Fitting a helical minibinder to a Tat signal domain-containing protein

A binder at this site had to satisfy two kinds of chemistry at once. Loops rich in serine and asparagine offered hydrogen bonds that water could make just as well, while the neighboring strands offered small nonpolar surfaces among charged side chains. The target was a twin-arginine translocation signal domain-containing protein from Oscillospiraceae, possibly just one domain of it. All structures here were modeled, so every effect on binding is a prediction, not a measurement.

Target sequence: MSYTFSRRAFLKYSAATAVAVAGASLLGGCEYQDPKNPVCKTLPGAIKSDLQVIAGLKSMKIESNSNTCRLEVDIESARANPIRLTTDCFSIAVKDSEGKSRYFSMNYGGVQILNAENLRIEQKKPITLHLAAANFPELQDGDTVLFQYIPIRDNSEYSMIWEITKEVYEEFIANQSTSKN

Starting binder, 66 residues: GLRIYFEGREVTKEIAARENKRLNELYLRAAASGKVSPETLERIKRLQGTYFMMYVRHLAEEVRNQ

Modelled complex:
């Protein structure tokens, strides 16, 4: 599978994710995904925010030789006003099987944007961001990586959350060797 | 290409990665011991952060050149 996102691939991932989550919530009758804080559990995987922003977590790589987590994120906005990108729009955490925090990026200077020459997302001009987080631990069984993007800082109750278990991460890494990405 | 110097010595991508990791591991051991002052712990963390940001500069240059 290609890990390059296009607008059409973005929409397909977003629609499929939204339909699957919404369908499961409605059919189950006991869980409802918060439209302000949609969650994606796939890697790669995309989220469409109610703020007219689509973001896709394209890849994640934990580099043990440097204790660094690298991420690639595609972002596209339909908003008329440009979106400002700052490092405090992103955070990443690791929680264990009991929900206790094992890592939080803000304790280590936050998530760094590697290609931040223009820190704005213009309407209908998608970008791919390359991100890095310091002091990132090796994952243990039962760990979940939580990656968060807040597209509009002044409207921070809206967020996008990727919940990536160790198993999902390892499957993604295993597939990288066969996919030529 | 990009060359970064710290305290008169070149810091390559490999040096920055290695020092960042070493200092992170040192910080964790020092914090766990309970025998290192908060001032010293902060100094280790700042030095580790300096090497990480040099590593980030190397990574950013690689991304720019793709």
């Amino acid at each position: 599978m290609s890990y390059t996102f296009s607008r059409r691939a973005f929409l397909k991932y977003s629609a499929a994710t939204a339909v699957a989550v919404a369908g499961a919530s409605l059919l189950g009758g006991c869980e409802y995904q918060d439209p302000k804080n949609p969650v994606c559990k796939t890697l790669p995987g995309a989220i469409k925010s109610d703020l007219q922003v689509i973001a896709g977590l394209k890849s994640m790589k934990i580099e043990s030789n440097s204790n660094t987590c690298r991420l690639e994120v595609d972002i596209e906005s339909a908003r008329a006003n440009p979106i400002r990108l700052t490092t405090d729009c992103f955070s990443i955490a690791v929680k264990d099987s009991e929900g206790k925090s094992r890592y939080f990026s803000m304790n280590y200077g936050g998530v760094q944007i590697l290609n931040a020459e223009n820190l704005r997302i213009e309407q209908k001009k998608p970008i791919t961001l390359h991100l890095a987080a310091a002091n990132f631990p090796e994952l243990q069984d039962g760990d979940t990586v939580l990656f968060q993007y807040i597209p509009i800082r002044d409207n921070s109750e809206y967020s996008m959350i990727w919940e990536i278990t160790k198993e999902v991460y390892e499957e993604f890494i295993a597939n990288q060797s066969t996919s030529k990405n | 290409g990009l060359r970064i110097y710290f305290e008169g010595r070149e810091v390559t991508k490999e040096i920055a990665a290695r020092e960042n990791k070493r200092l992170n591991e040192l910080y964790l051991r020092a914090a766990a011991s309970g025998k290192v002052s908060p001032e010293t712990l902060e100094r280790i963390k700042r030095l580790q952060g300096t090497y990480f940001m040099m590593y980030v500069r190397h990574l950013a240059e690689e991304v720019r050149n793709q």

The binder's first helix met the target's Ser64 to Ser66 loop and Asn135. Its second helix ran across the target's strands, reaching Asn107, Gln112, Leu114 and Glu117. Each round tested one mutation on the running best, initially this starting design.

Round 1 tried R64L, which was predicted to be very harmful. Binder Arg64 had formed a salt bridge with target Glu117, and the variant had no reliable docked pose. Leucine cannot pair with a carboxylate, so the lost charge was a plausible cause.

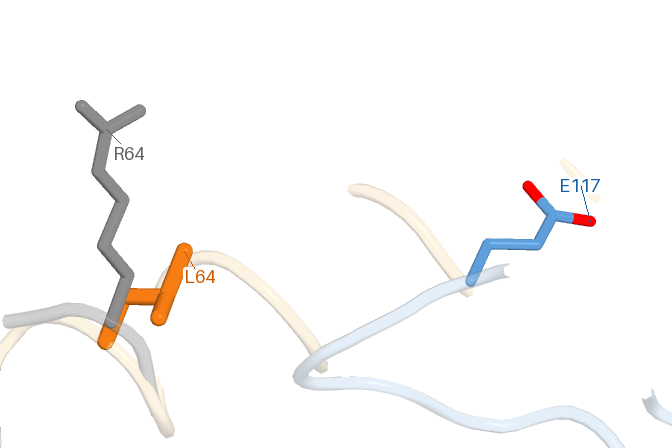
R64L beside target Glu117, with the old side chain in gray, the new one in orange and target residues in blue. Here and below, any dashes link polar atoms that lie close in one sampled model; the text goes by what most predictions agree on, which may be fewer bonds.

With F52K in round 2, predicted affinity was far lower. Binder Phe52 had rested on target Ala132, Ala133 and Ala134, whereas the lysine version could not be placed with confidence. A flexible, charged side chain was probably a poor cover for that nonpolar patch.

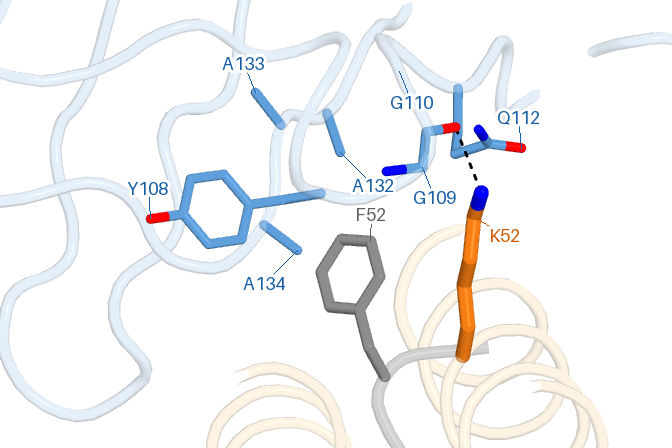
F52K with nearby target residues, including Gln112 and Ala132 to Ala134.

Round 3 brought A17V, expected to be a much weaker binder. Binder Ala17 had only grazed target Asn65 and Ser66, yet valine left the binding mode uncertain. Its branched side chain may have crowded the loop or suited the helix less well.

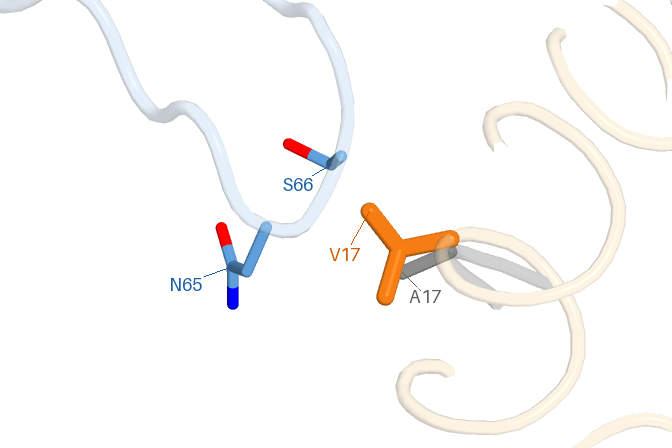
A17V laid onto the earlier design's pose, near target Asn65 and Ser66.

M53Y, in round 4, was predicted to do substantial harm. Binder Met53 had lain against target Gln112, and no convincing complex emerged with tyrosine. A rigid ring perhaps could not follow the surface as flexible methionine did.

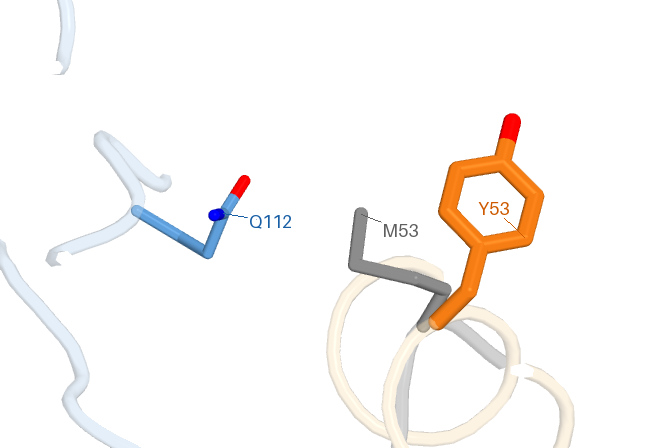
M53Y next to target Gln112.

In round 5, Y55V lowered predicted affinity. Binder Tyr55 had hydrogen-bonded to target Glu63 while leaning on Ser66 and Thr68. Valine, which gave no dependable pose, lacked both the hydroxyl and the ring, so either loss could have mattered.

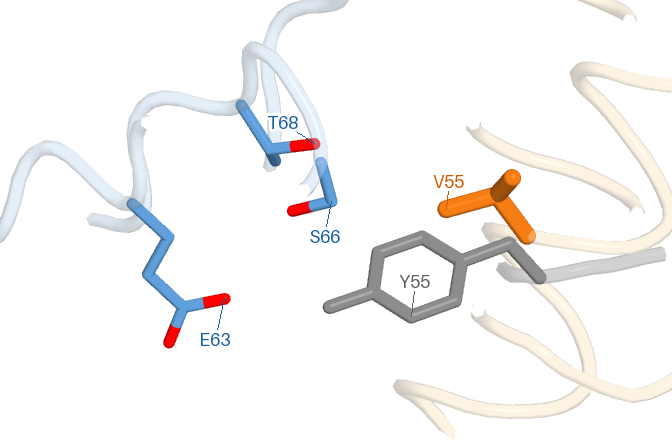
Y55V with target Glu63, Ser66 and Thr68.

Round 6 tested V63E, and the expected result was a far weaker binder. Binder Val63 had nestled against target Leu114, Asn115 and His130, but the variant's placement was unresolved. Burying a carboxylate beside leucine would likely cost more than it returned.

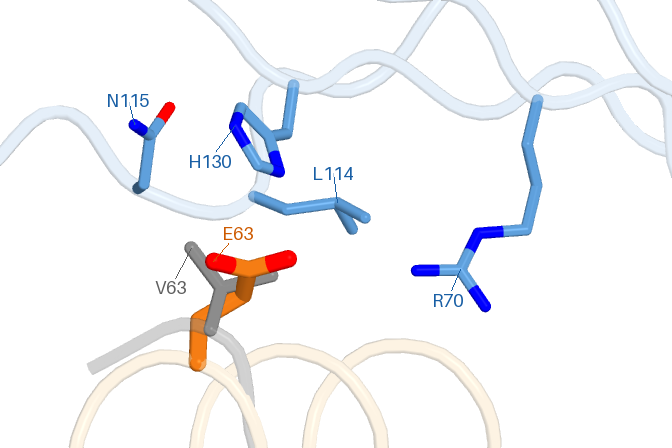
V63E among target Arg70, Leu114, Asn115 and His130.

Y55F followed in round 7 and was predicted to be harmful. Phenylalanine kept the ring of binder Tyr55 but still did not dock convincingly. Together with the valine result, this suggested that the hydroxyl's bond to target Glu63 mattered.

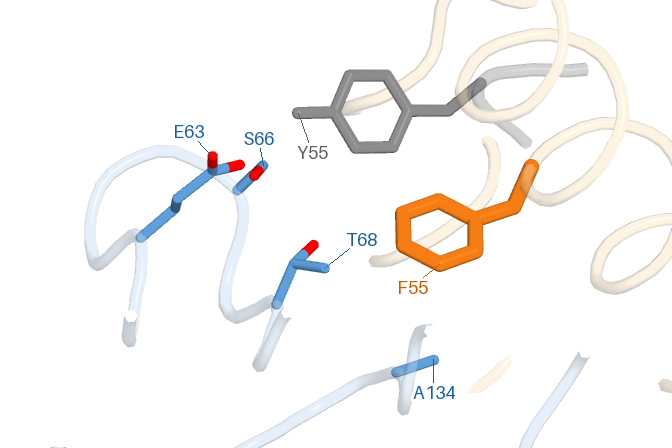
Y55F with target Glu63, Ser66, Thr68 and Ala134.

For H58Y in round 8, predicted affinity was higher, and the variant became the running best. Neither histidine nor tyrosine at binder position 58 made lasting contact with the target, so the contacts did not explain the gain. An effect on the binder's own fold was one possibility.

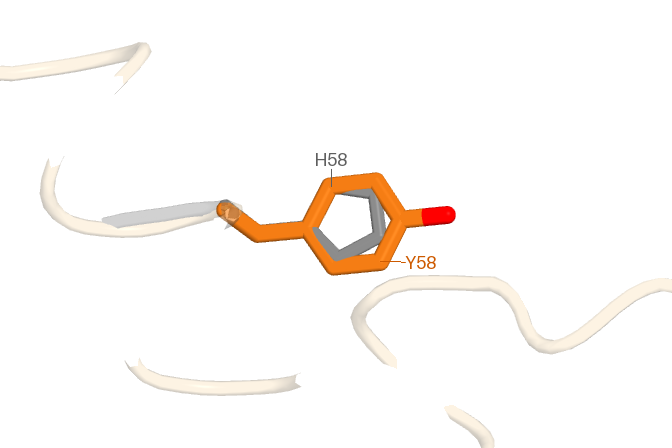
H58Y, with no target residue close enough to be drawn.

Round 9 added Q48N, which was predicted to be very helpful and was carried forward with H58Y. Binder Gln48 and its replacement both hydrogen-bonded to target Asn135. Asparagine holds the same amide on a shorter arm, and may have made that bond with a better fit and less flexibility to give up.

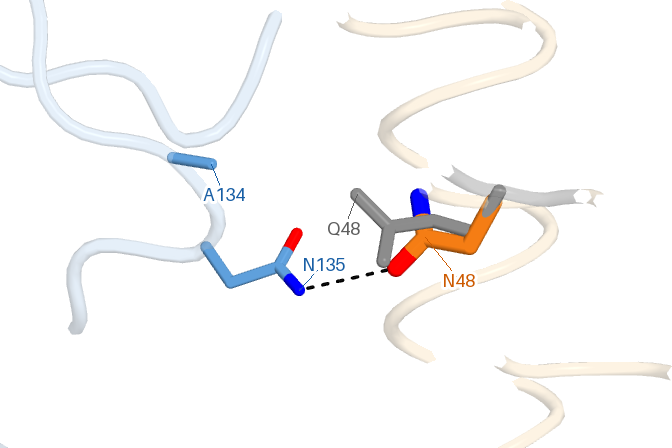
Q48N beside target Ala134 and Asn135.

K21R, in round 10, sent predicted affinity sharply lower. Like binder Lys21, arginine bonded to the backbone of target Ser64 and touched Asn67, but it lost the packing on Asn65 and Ser66. Binder Asn20 also lost its bond to the target's Ser66 backbone. Despite the conserved charge, the broader tip seemed to unsettle the fit along the loop.

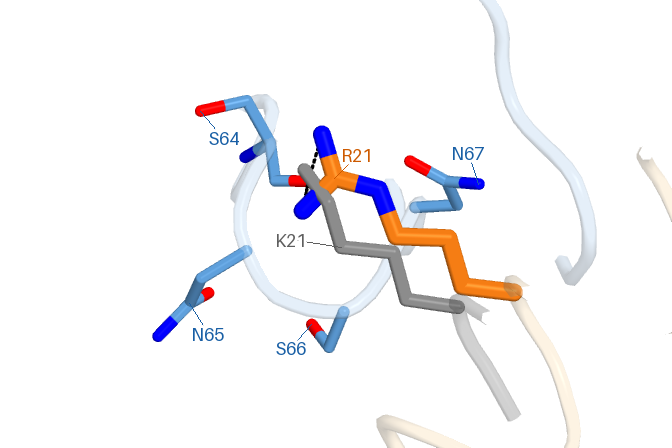
K21R along target Ser64, Asn65, Ser66 and Asn67.

In round 11, F52P was expected to make a much weaker binder. Proline gave up the phenylalanine's cover of the target's alanine patch and merely brushed Ala134 and Asn135. Binder Lys21 also slipped off target Ser66, and binder Lys45 lost its bond to the target's Asn107 backbone. As with lysine, the missing ring probably hurt, and proline may have distorted the helix too.

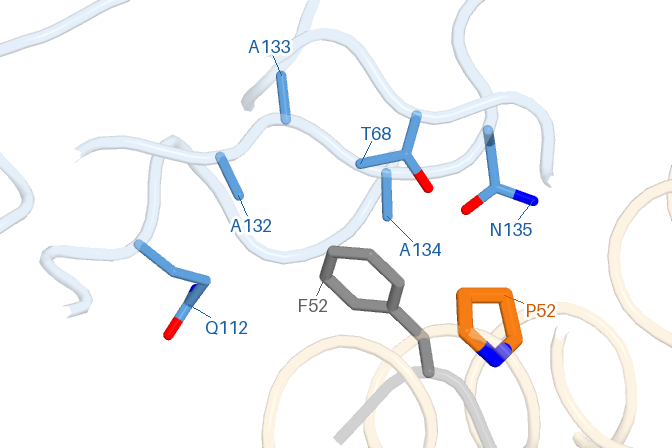
F52P with target Thr68, Gln112 and Ala132 to Asn135.

The mutation in round 12, N48T, was predicted to be strongly harmful. Binder Asn48 had hydrogen-bonded to target Asn135, which threonine hardly reached. Shorter was therefore not simply better: the position appeared to need an amide at the right distance.

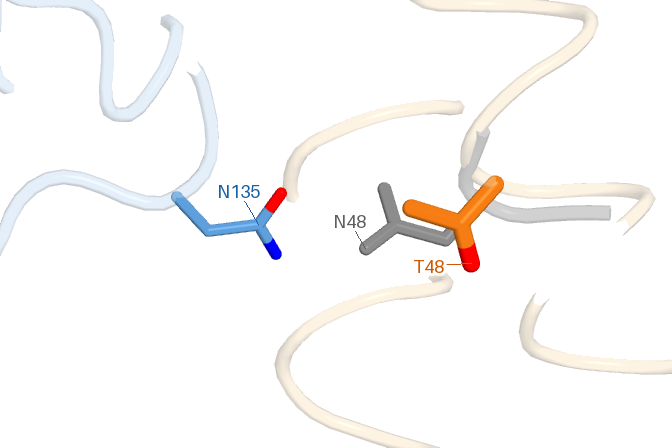
N48T beside target Asn135.

Round 13 tried A17L, and predicted affinity was much lower. In the running best, binder Ala17 sat against target Ser66, while the leucine variant found no trustworthy pose. Leucine suits helices well, so limited room was the simpler explanation for both this result and the valine one.

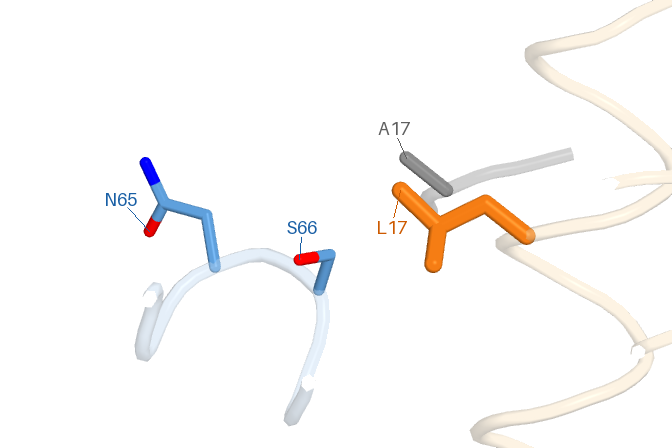
A17L near target Asn65 and Ser66.

With E25K in round 14, the design was expected to be a far weaker binder. Binder Glu25 had made only glancing contact with target Asn67, and lysine made none that persisted. Neighboring binder Lys21, however, lost its packing on target Asn65 and Ser66. The glutamate, one helical turn away, may have helped position Lys21, which another positive charge would repel.

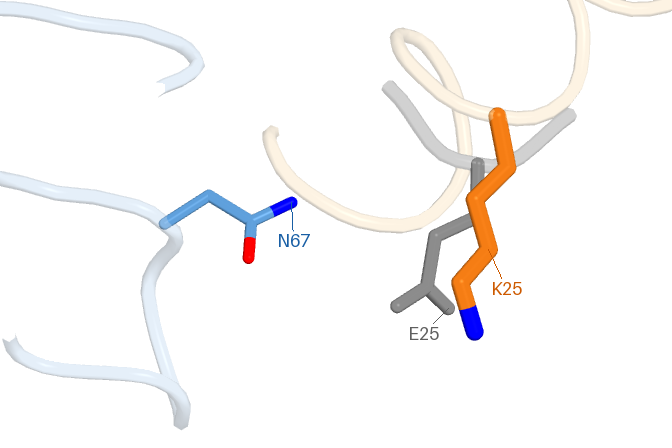
E25K near target Asn67.

N24K, in round 15, was predicted to be very harmful. In the running best, binder Asn24 simply rested on target Asn135, and lysine kept that contact while adding a hydrogen bond to its backbone. But binder Asn20 lost its bond to target Ser66, and binder Lys21 came away from Asn65 and Ser66. The new bond apparently could not repay the disruption at the loop.

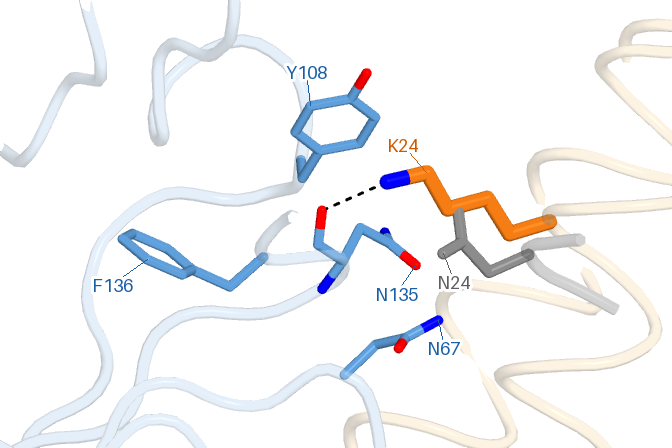
N24K with target Asn67, Tyr108, Asn135 and Phe136.

Round 16 introduced N20E, with far lower predicted affinity. Binder Asn20 had hydrogen-bonded to the backbone of target Ser66, and the variant could not be docked reliably. Glutamate's extra length and charge may have been hard to accommodate near target Glu63.

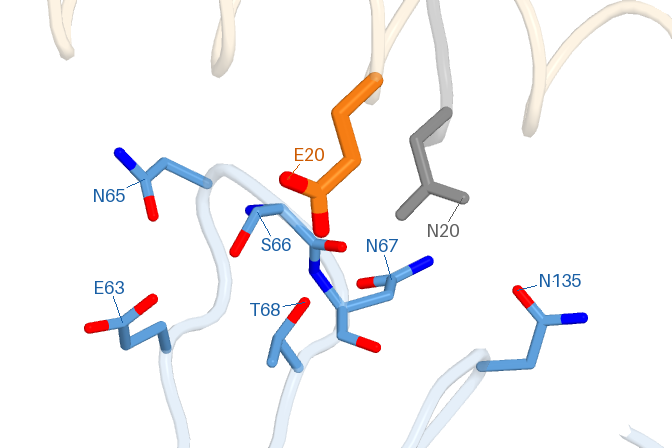
N20E laid onto the earlier design's pose, near target Glu63, Asn65 to Thr68 and Asn135.

For N20T in round 17, predicted affinity was far higher, making it the new running best. Threonine gave up the bond from binder Asn20 to target Ser66 and only skimmed Ser66 and Asn135, so its contacts did not account for the gain. That bond was evidently dispensable, and a compact, neutral residue may have let the neighbors settle better.

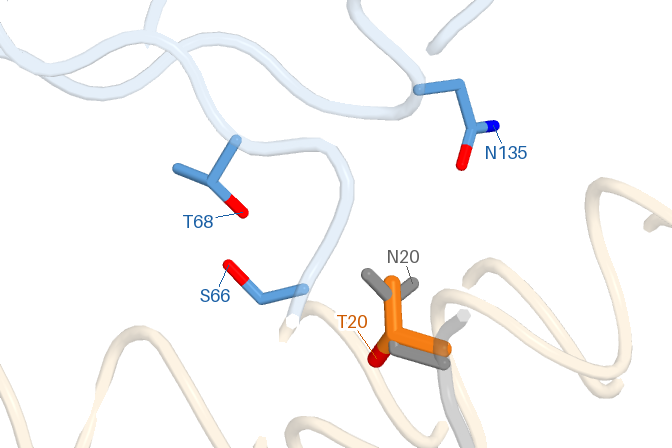
N20T with target Ser66, Thr68 and Asn135.

The overall best design was N20T+Q48N+H58Y, expected to be a much stronger binder than the start, with a confidently modeled interface.

Final sequence: GLRIYFEGREVTKEIAARETKRLNELYLRAAASGKVSPETLERIKRLNGTYFMMYVRYLAEEVRNQ

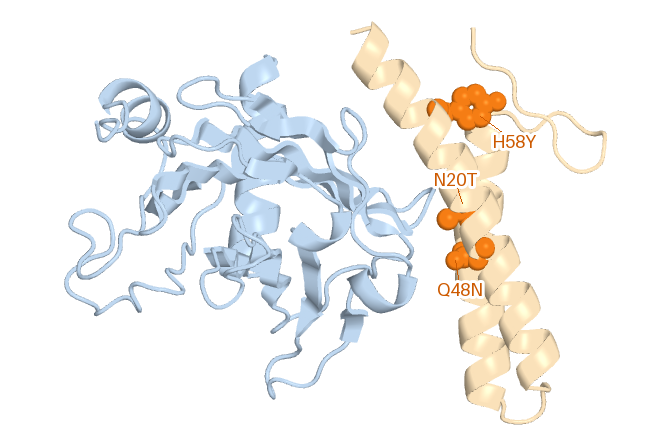
The final complex, with the target in pale blue, the binder in pale orange and the side chains that differ from the start as orange spheres.

On the binder's second helix, the predictions favored Phe52 over the target's alanine patch, flexible Met53 against Gln112, and Tyr55 with its hydroxyl bonded to Glu63. They also favored the short amide of Asn48 facing target Asn135, nonpolar Val63 beside target Leu114, and Tyr58 away from the interface. Arg64 was preferred to leucine, although its salt bridge was absent from the final model. Binder Lys45, Val56, Leu59 and Ala60 made contacts but were never varied.

On the first helix, the predictions favored a close fit to the target's Ser64 to Asn67 loop: small Ala17, compact Thr20, Lys21 reaching the loop backbone, Asn24 bonded to target Asn67, and Glu25 alongside. They argued against extra bulk or added charge beside that loop, charges on the nonpolar patches, proline in place of Phe52, and gaining a hydrogen bond at the expense of neighboring contacts.